# Exploring a nanobody interface with HigA

The starting design is a 124-residue nanobody that rests all three of its binding loops, the CDRs, against the bacterial killer suppression protein HigA.

Target: MAVELTFKTKKLEKCASNFRRCQREMGLVRAQRFHRRLSDLFHASSLDDLQHLPGHFHELVGTRKGQWSCDLDQPYRLIFEPIDSAGRPIIVVVEIVDYH

Starting nanobody: QVQLQESGGGLVQAGDSLRLSCAASGRTFDVFHMGWFRQAPGKEREFVAGINVIVATTHYADFVKGRFTISRDNVKNTVYLQMNSLKPEDTAVYYCAASLSPDDYWEPEDFDYWGQGTQVTVSS

Folding the sequences together gives this model.
Amino acid sequence: MAVELTFKTKKLEKCASNFRRCQREMGLVRAQRFHRRLSDLFHASSLDDLQHLPGHFHELVGTRKGQWSCDLDQPYRLIFEPIDSAGRPIIVVVEIVDYH
Amino acid sequence: QVQLQESGGGLVQAGDSLRLSCAASGRTFDVFHMGWFRQAPGKEREFVAGINVIVATTHYADFVKGRFTISRDNVKNTVYLQMNSLKPEDTAVYYCAASLSPDDYWEPEDFDYWGQGTQVTVSS
Repeated sequence: MAVELTFKTKKLEKCASNFRRCQREMGLVRAQRFHRRLSDLFHASSLDDLQHLPGHFHELVGTRKGQWSCDLDQPYRLIFEPIDSAGRPIIVVVEIVDYH
Repeated sequence: QVQLQESGGGLVQAGDSLRLSCAASGRTFDVFHMGWFRQAPGKEREFVAGINVIVATTHYADFVKGRFTISRDNVKNTVYLQMNSLKPEDTAVYYCAASLSPDDYWEPEDFDYWGQGTQVTVSS
């Protein structure tokens, strides 16, 4: 069953909806990676399945418990979190962060 | 590696509605866009409507003017074209197409896979 993607900010939503806008906002390489990751999330059968894909998908710990990370272009990461919504698989795309 | 199968075409009268369906199979996880094009005899294939299958953002040709609506059903890997207020000039073979690029270009050369087409004929 396909995952519903939602976006924490309008900036992320606009980038997801318009590739050329995304490219202007974050550059070609990051935009391509961002869209690839959105497709990976959309098609995932489970969060465990993501571990077998390129991009170092993993659940975060500590203060970010419940959130997940995957790679964009170095050093950028995409942060997302699954939401338990009574049988509707929803992932919130939270932010892109610069991890040094 | 993606196969597309259209259905739902037919002969109708002006003002009627039809719903076209396009079922995608094969390696569908690489598809970013699906769309509908049409071709009348002696004319070039033209864009009708498209959808980003990941986030459901839609795009329409100017001649559609709100008469047609594209949508998706991701459980079945299917997109639909709901065509309302049909006119004789909508008569054409309607083709489903799929693109492996996230970029929003809606020209025939930007699409990688095509269905066989389904005839829509609108009589006056």

Structures and binding outcomes here all come from predictions, not measurements. Numbering runs sequentially along each chain, without an antibody scheme.

In CDR1, Phe29, Asp30 and Phe32 meet a target helix that includes His35 to His43. In CDR2, Ile54 lies against the same helix, while Val55 and Thr57 reach target Phe7, Ala16 and Ser17. CDR3 covers target Phe19 and Arg20. Each design is built from, and compared with, the best so far, called the reference.

## Phe32 to Tyr

The binder's Phe32 rests on target His35, Arg36 and Ser39, and tyrosine adds a hydroxyl to its ring. Predicted binding is far weaker, and no reliable pose emerges. The hydroxyl may be hard to accommodate in this particular sequence.

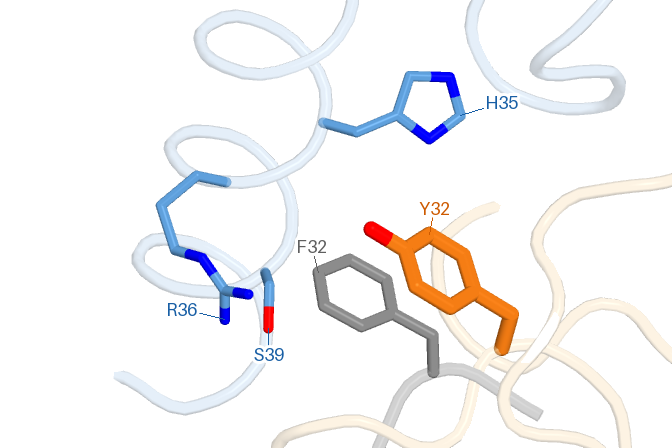
Phe32 to Tyr beside target His35, Arg36 and Ser39, with the old side chain gray, the new one orange and target residues blue. Each close-up shows one of several predicted models, with close polar atoms joined by dashes; some don't hold up in repeat predictions, and the text doesn't count them.

## Thr57 to Ala, Asp104 to Asn, Glu109 to Ala

Thr57 hydrogen-bonds to target Ser17, Asp104 grazes target residues 17 to 20, and Glu109 has no lasting contact. This design is predicted to bind better and becomes the reference.

Ala57 still touches Ser17, while the other new residues make no steady contact. Hydrogen bonds to target Ser17 and Arg36 disappear, so contacts do not explain the gain.

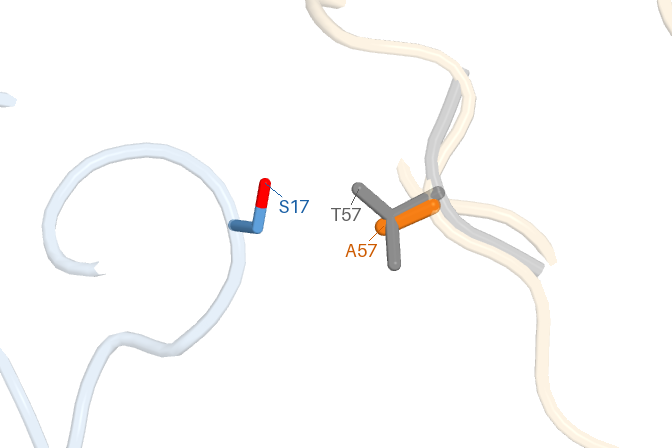
Thr57 to Ala beside target Ser17.

## Asn52 to Lys, Val53 to Leu, Ile54 to Leu, Val55 to Ala

Asn52 and Val53 only brush HigA, but Ile54 sits against target Leu38, Ser39 and Phe42, and Val55 against Phe7, Ala16 and Ser17. The design underperforms badly in silico and cannot be placed confidently. Reshaping so much of CDR2 may spoil its hydrophobic fit.

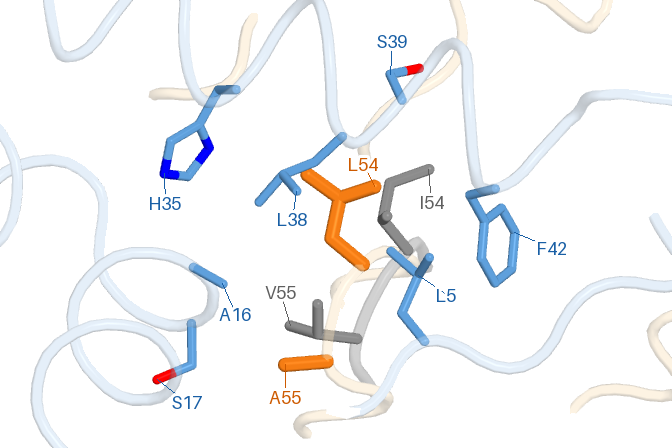
Ile54 to Leu and Val55 to Ala near target Ala16, Leu38 and Phe42.

## Phe29 to Ser, Ala57 to Thr, Asn104 to Asp

Phe29 touches target His43 and hydrogen-bonds through its backbone to Ser39. Ala57 meets target Ser17, and Asn104 has no steady partner. Predicted binding is about the same, so the reference stays.

Ser29 keeps both contacts and adds a backbone bond to target Arg36, while Thr57 and Asp104 only skim HigA. Position 29 seems not to need a ring.

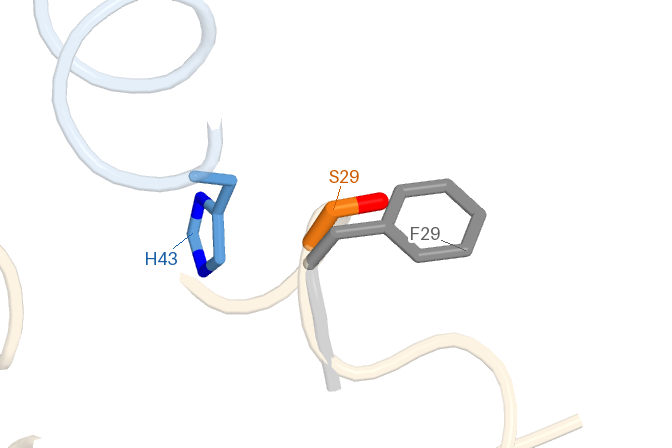
Phe29 to Ser beside target His43.

## Val55 to Phe

Val55, which contacts target Phe7, Ala16 and Ser17, becomes a larger aromatic residue. The predicted effect is strongly negative. With no dependable pose the reason is uncertain, but a ring may be too bulky here.

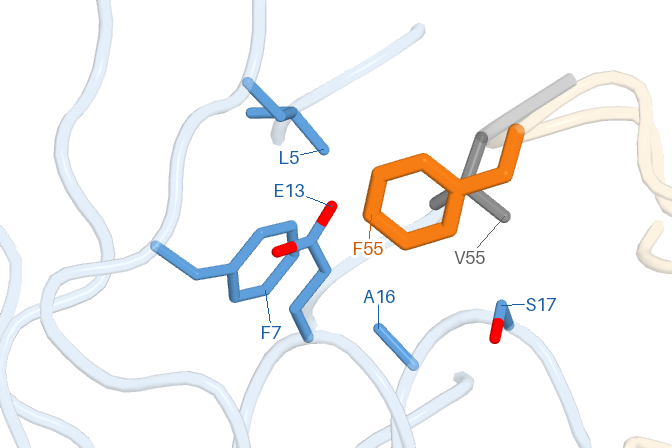
Val55 to Phe near target Phe7, Ala16 and Ser17.

## Phe29 to Gln

Glutamine replaces Phe29, which leans on target His43 and bonds through its backbone to Ser39. The substitution is predicted to boost binding and is carried forward.

Gln29 keeps the His43 contact but loses the hydrogen bond. A flexible polar side chain may suit the histidine's surroundings, though the contacts show no clear cause.

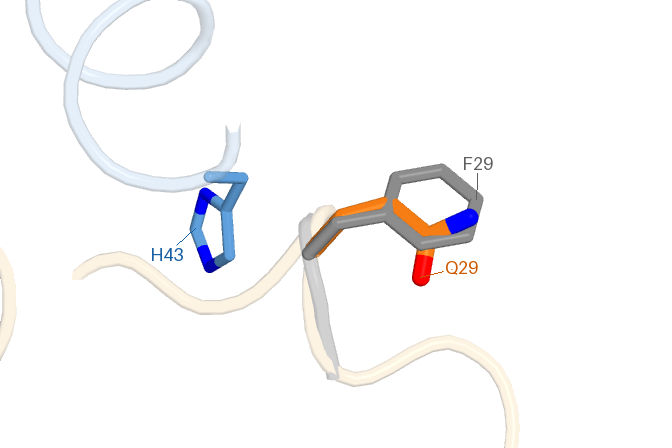
Phe29 to Gln beside target His43.

## Thr28 to Ser, Phe32 to Tyr, Val53 to Ile, Ala57 to Leu

Thr28 and Val53 graze target His43 and Phe42, respectively. Phe32 lies on the target helix, and Ala57 on target Ser17. The combination is predicted to bind far worse and has no trustworthy pose. Tyr32 was unfavorable alone and may contribute, but so may the other substitutions.

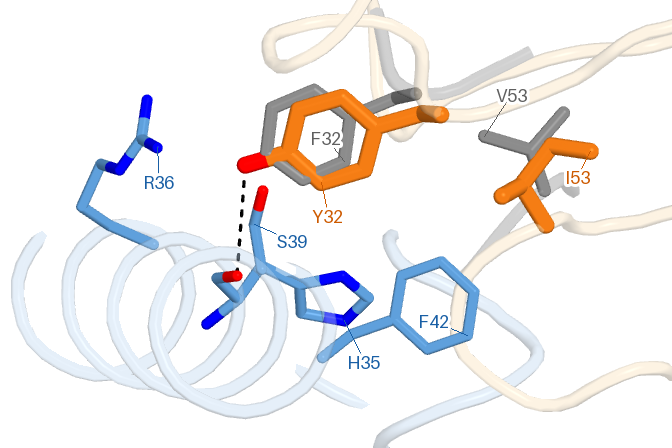
Phe32 to Tyr and Val53 to Ile near target His35, Arg36, Ser39 and Phe42.

## Val53 to Asn, Ile54 to Met, Ala57 to Glu, Tyr105 to Leu

Val53 brushes target Phe42, beside Ile54's firmer contacts. Ala57 touches target Ser17, and Tyr105 hydrogen-bonds to target Arg20. Predicted binding is much weaker, with no settled pose. Disturbing CDR2 packing while removing a CDR3 hydrogen-bonding group could be responsible.

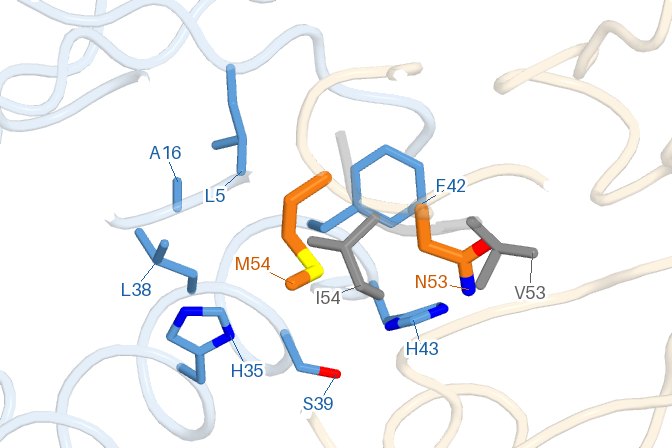
Ile54 to Met and Val53 to Asn near target Leu38, Ser39 and Phe42.

## Gln29 to His, Phe32 to Asn, Val55 to Ser

Gln29 and Phe32 lie along the target helix, and Val55 meets target Phe7 and Ala16. Together, the substitutions are predicted to diminish binding sharply. No reliable pose results, perhaps because two hydrophobic contact residues become smaller and polar.

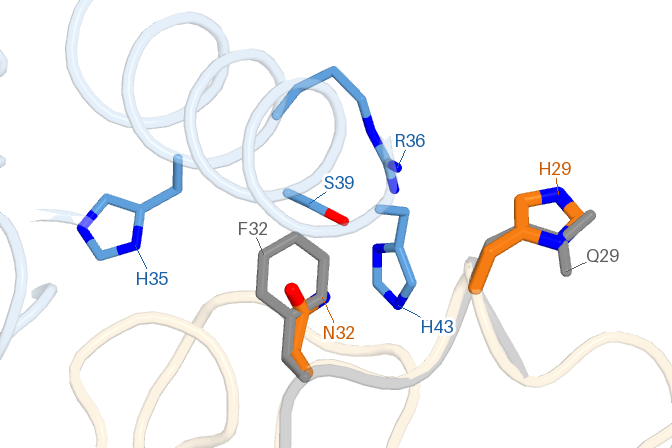
Gln29 to His and Phe32 to Asn, laid onto the reference's pose, near target His35, Arg36, Ser39 and His43.

## Val55 to Met, Asp103 to Leu, Tyr105 to Trp

Val55 contacts target Phe7 and Ala16, Asp103 rests on target Phe19, and Tyr105 bonds to target Arg20. The predicted effect is large and negative, and the pose is uncertain. Every replacement is bigger, so crowding is plausible.

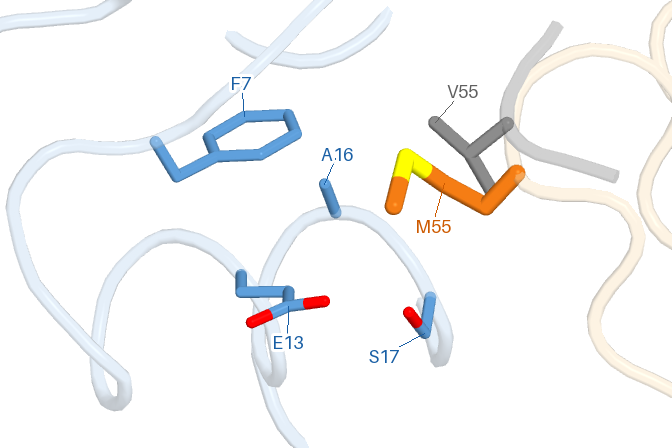
Val55 to Met near target Phe7, Glu13, Ala16 and Ser17.

## Asp30 to Ser, Phe32 to Tyr, Leu100 to Val, Tyr105 to Lys

Asp30 began in a salt bridge with target Arg36 but now, like Leu100, has no steady contact. Phe32 touches target His35, Arg36 and Ser39, and Tyr105 bonds to target Arg20. This design outperforms the reference in silico and replaces it.

Tyr32 rests on His35 and Ser39, and the binder's Asn104 gains a hydrogen bond to the backbone of target Phe19. That may help offset Lys105 sitting near the similarly positive Arg20. No single substitution can take the credit, but tolerance of Tyr32 appears to depend on the surrounding sequence.

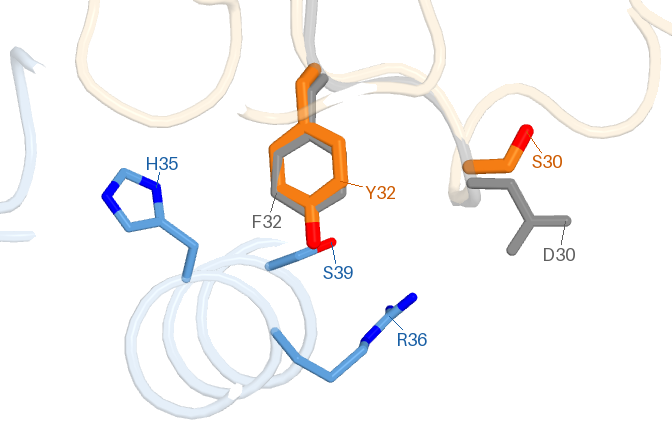
Phe32 to Tyr and Asp30 to Ser near target His35, Arg36 and Ser39.

## Tyr32 to Trp

Tyr32, on target His35 and Ser39, gives way to a double ring. The design is predicted to bind much worse.

Trp32 keeps only His35. Although Val55 picks up target Ser17, the binder's Ile54, Ala57 and Asp103 lose contact with target Ser39, Ser17 and Phe19, respectively. The extra bulk seems to shift the wider interface.

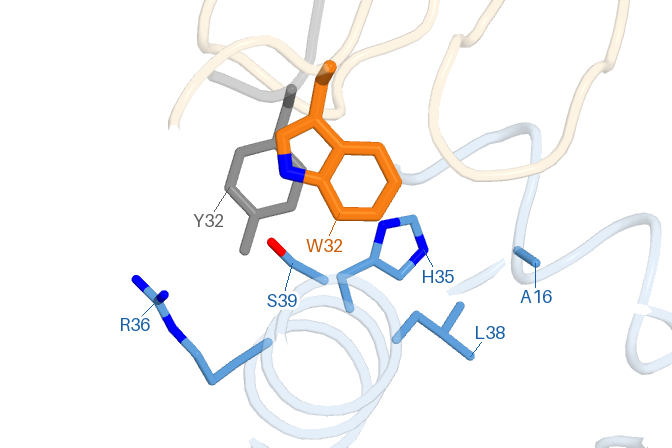
Tyr32 to Trp near target His35, Arg36, Leu38 and Ser39.

## Pro102 to Lys

Pro102 nestles against target Phe19 and His35. With lysine there, predicted binding is weaker.

Lys102 touches both, but Asp103 leaves Phe19, and Asn104's hydrogen bond moves to the backbone of target Ser17. Proline's rigidity probably helps position its CDR3 neighbors.

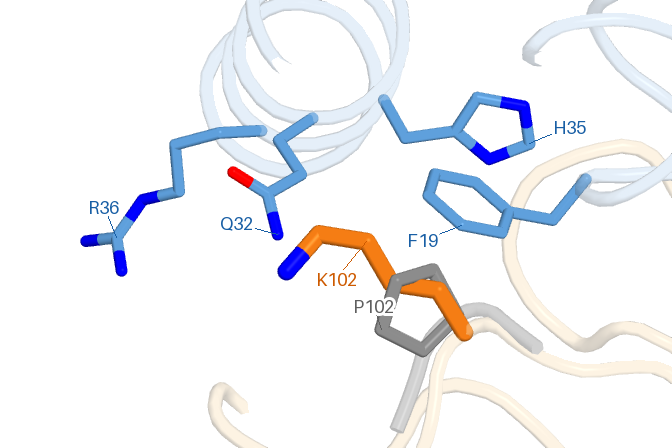
Pro102 to Lys near target Phe19 and His35.

## Val55 to Phe, alongside Tyr32

Phenylalanine again replaces Val55, which in this reference touches target Phe7 and Ala16. The design underperforms by a wide margin in silico.

Phe55 keeps those contacts and adds target Ser17, and CDR1 gains hydrogen bonds to target His35 and Arg36. However, Ala57 loses Ser17 and Asn104 loses its bond to target Phe19. The ring may push the nanobody into a poorer fit despite the new contacts.

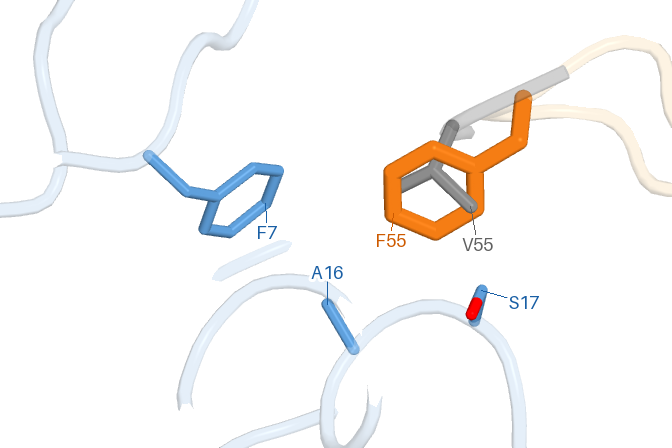
Val55 to Phe beside target Phe7, Ala16 and Ser17.

## Tyr32 to Pro, Asp103 to Ala, Lys105 to Arg

Tyr32 lies on the target helix. Asp103 touches target Phe19 and forms a salt bridge with Arg20, close to the binder's Lys105. Predicted binding is far weaker, without a credible pose. Losing both the ring and the acidic partner for Arg20 is a possible cause.

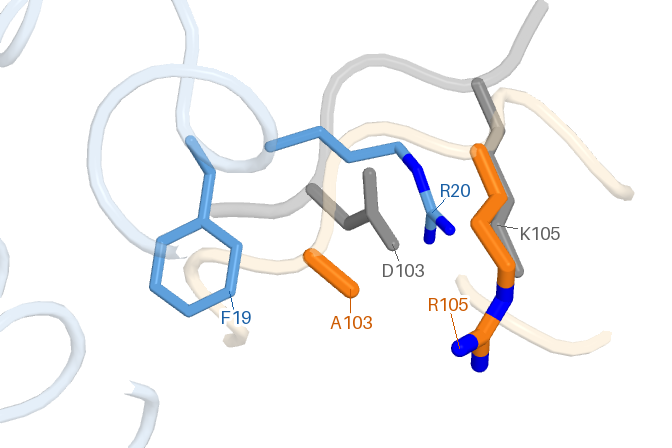
Asp103 to Ala and Lys105 to Arg beside target Phe19 and Arg20.

## Ile54 to Val

Ile54, against target Leu38, Ser39 and Phe42, is shortened by one carbon. The predicted effect is negative.

Val54 reaches the same residues, while the binder's Asn74 loses target Ala2. Valine probably fills this largely hydrophobic patch less completely.

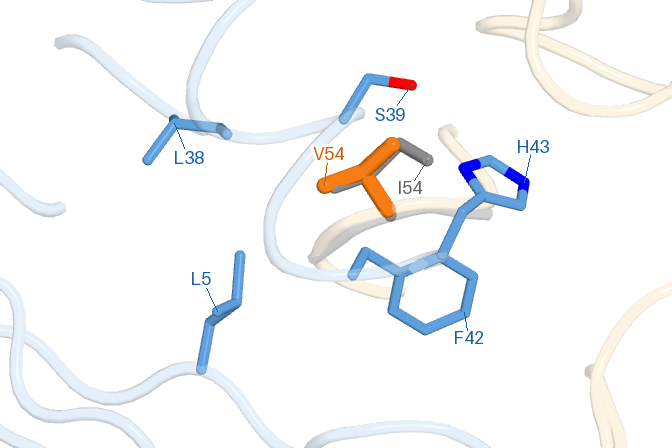
Ile54 to Val near target Leu38, Ser39 and Phe42.

## Tyr32 to Gly, Ile54 to Leu, Asp103 to His

Tyr32 and Ile54 both meet the target helix, and Asp103 pairs with target Arg20. This set is predicted to diminish binding greatly, and no confident placement emerges. Altering a contact residue in every loop may remove too much support.

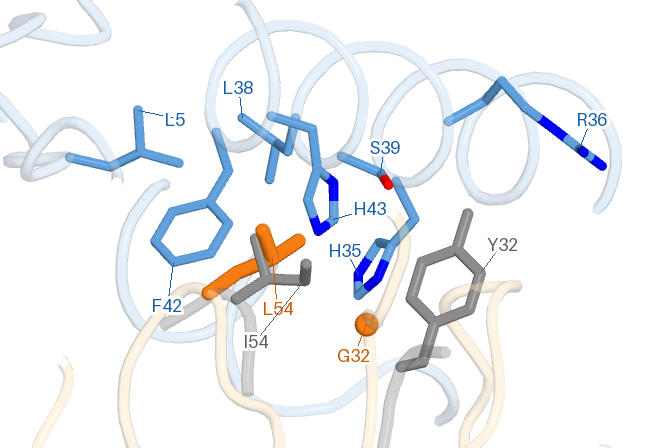
Ile54 to Leu and Tyr32 to Gly near target His35, Leu38, Ser39 and Phe42.

## The final design and what HigA favors

The best design carries Phe29 to Gln, Asp30 to Ser, Phe32 to Tyr, Thr57 to Ala, Leu100 to Val, Asp104 to Asn, Tyr105 to Lys and Glu109 to Ala. Its interface is modelled confidently, and its predicted binding is far stronger than the starting design's.

Final nanobody: QVQLQESGGGLVQAGDSLRLSCAASGRTQSVYHMGWFRQAPGKEREFVAGINVIVAATHYADFVKGRFTISRDNVKNTVYLQMNSLKPEDTAVYYCAASVSPDNKWEPADFDYWGQGTQVTVSS

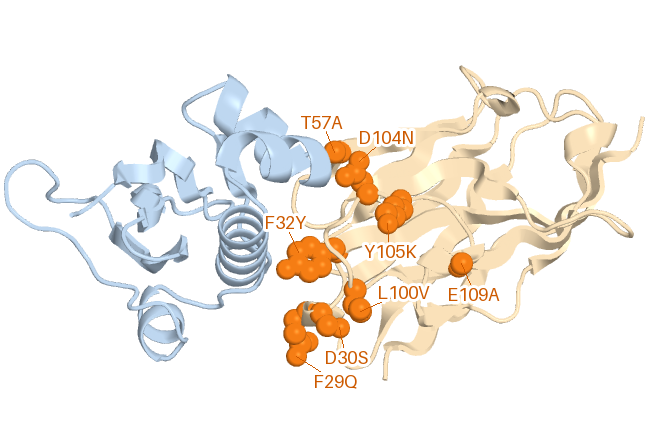
The final complex, with HigA pale blue, the nanobody pale orange and side chains that differ from the start as orange spheres.

The predictions favor closely fitted, branched hydrophobic residues in CDR2: isoleucine at 54 for target Leu38, Ser39 and Phe42, and valine at 55 for target Phe7 and Ala16. Alanine at 57 suffices beside target Ser17. The framework's Arg72 and Asn74 also lean on Phe42, though neither is varied.

In CDR1, they favor glutamine over phenylalanine at 29, beside target His43, and a single aromatic ring at 32 against target His35 and Ser39, with tyrosine acceptable only in some sequences. In CDR3, they favor proline at 102 against target Phe19 and His35. The best model also pairs Asp103 with target Arg20 and Asn104 with the Phe19 backbone, although neither position is tested alone.

The clearest things to avoid, by these predictions, are tryptophan at 32, phenylalanine at 55, shortening Ile54 and trading Pro102 for lysine. HigA appears to reward side chains of the right size and shape more than extra bulk or additional hydrogen bonds.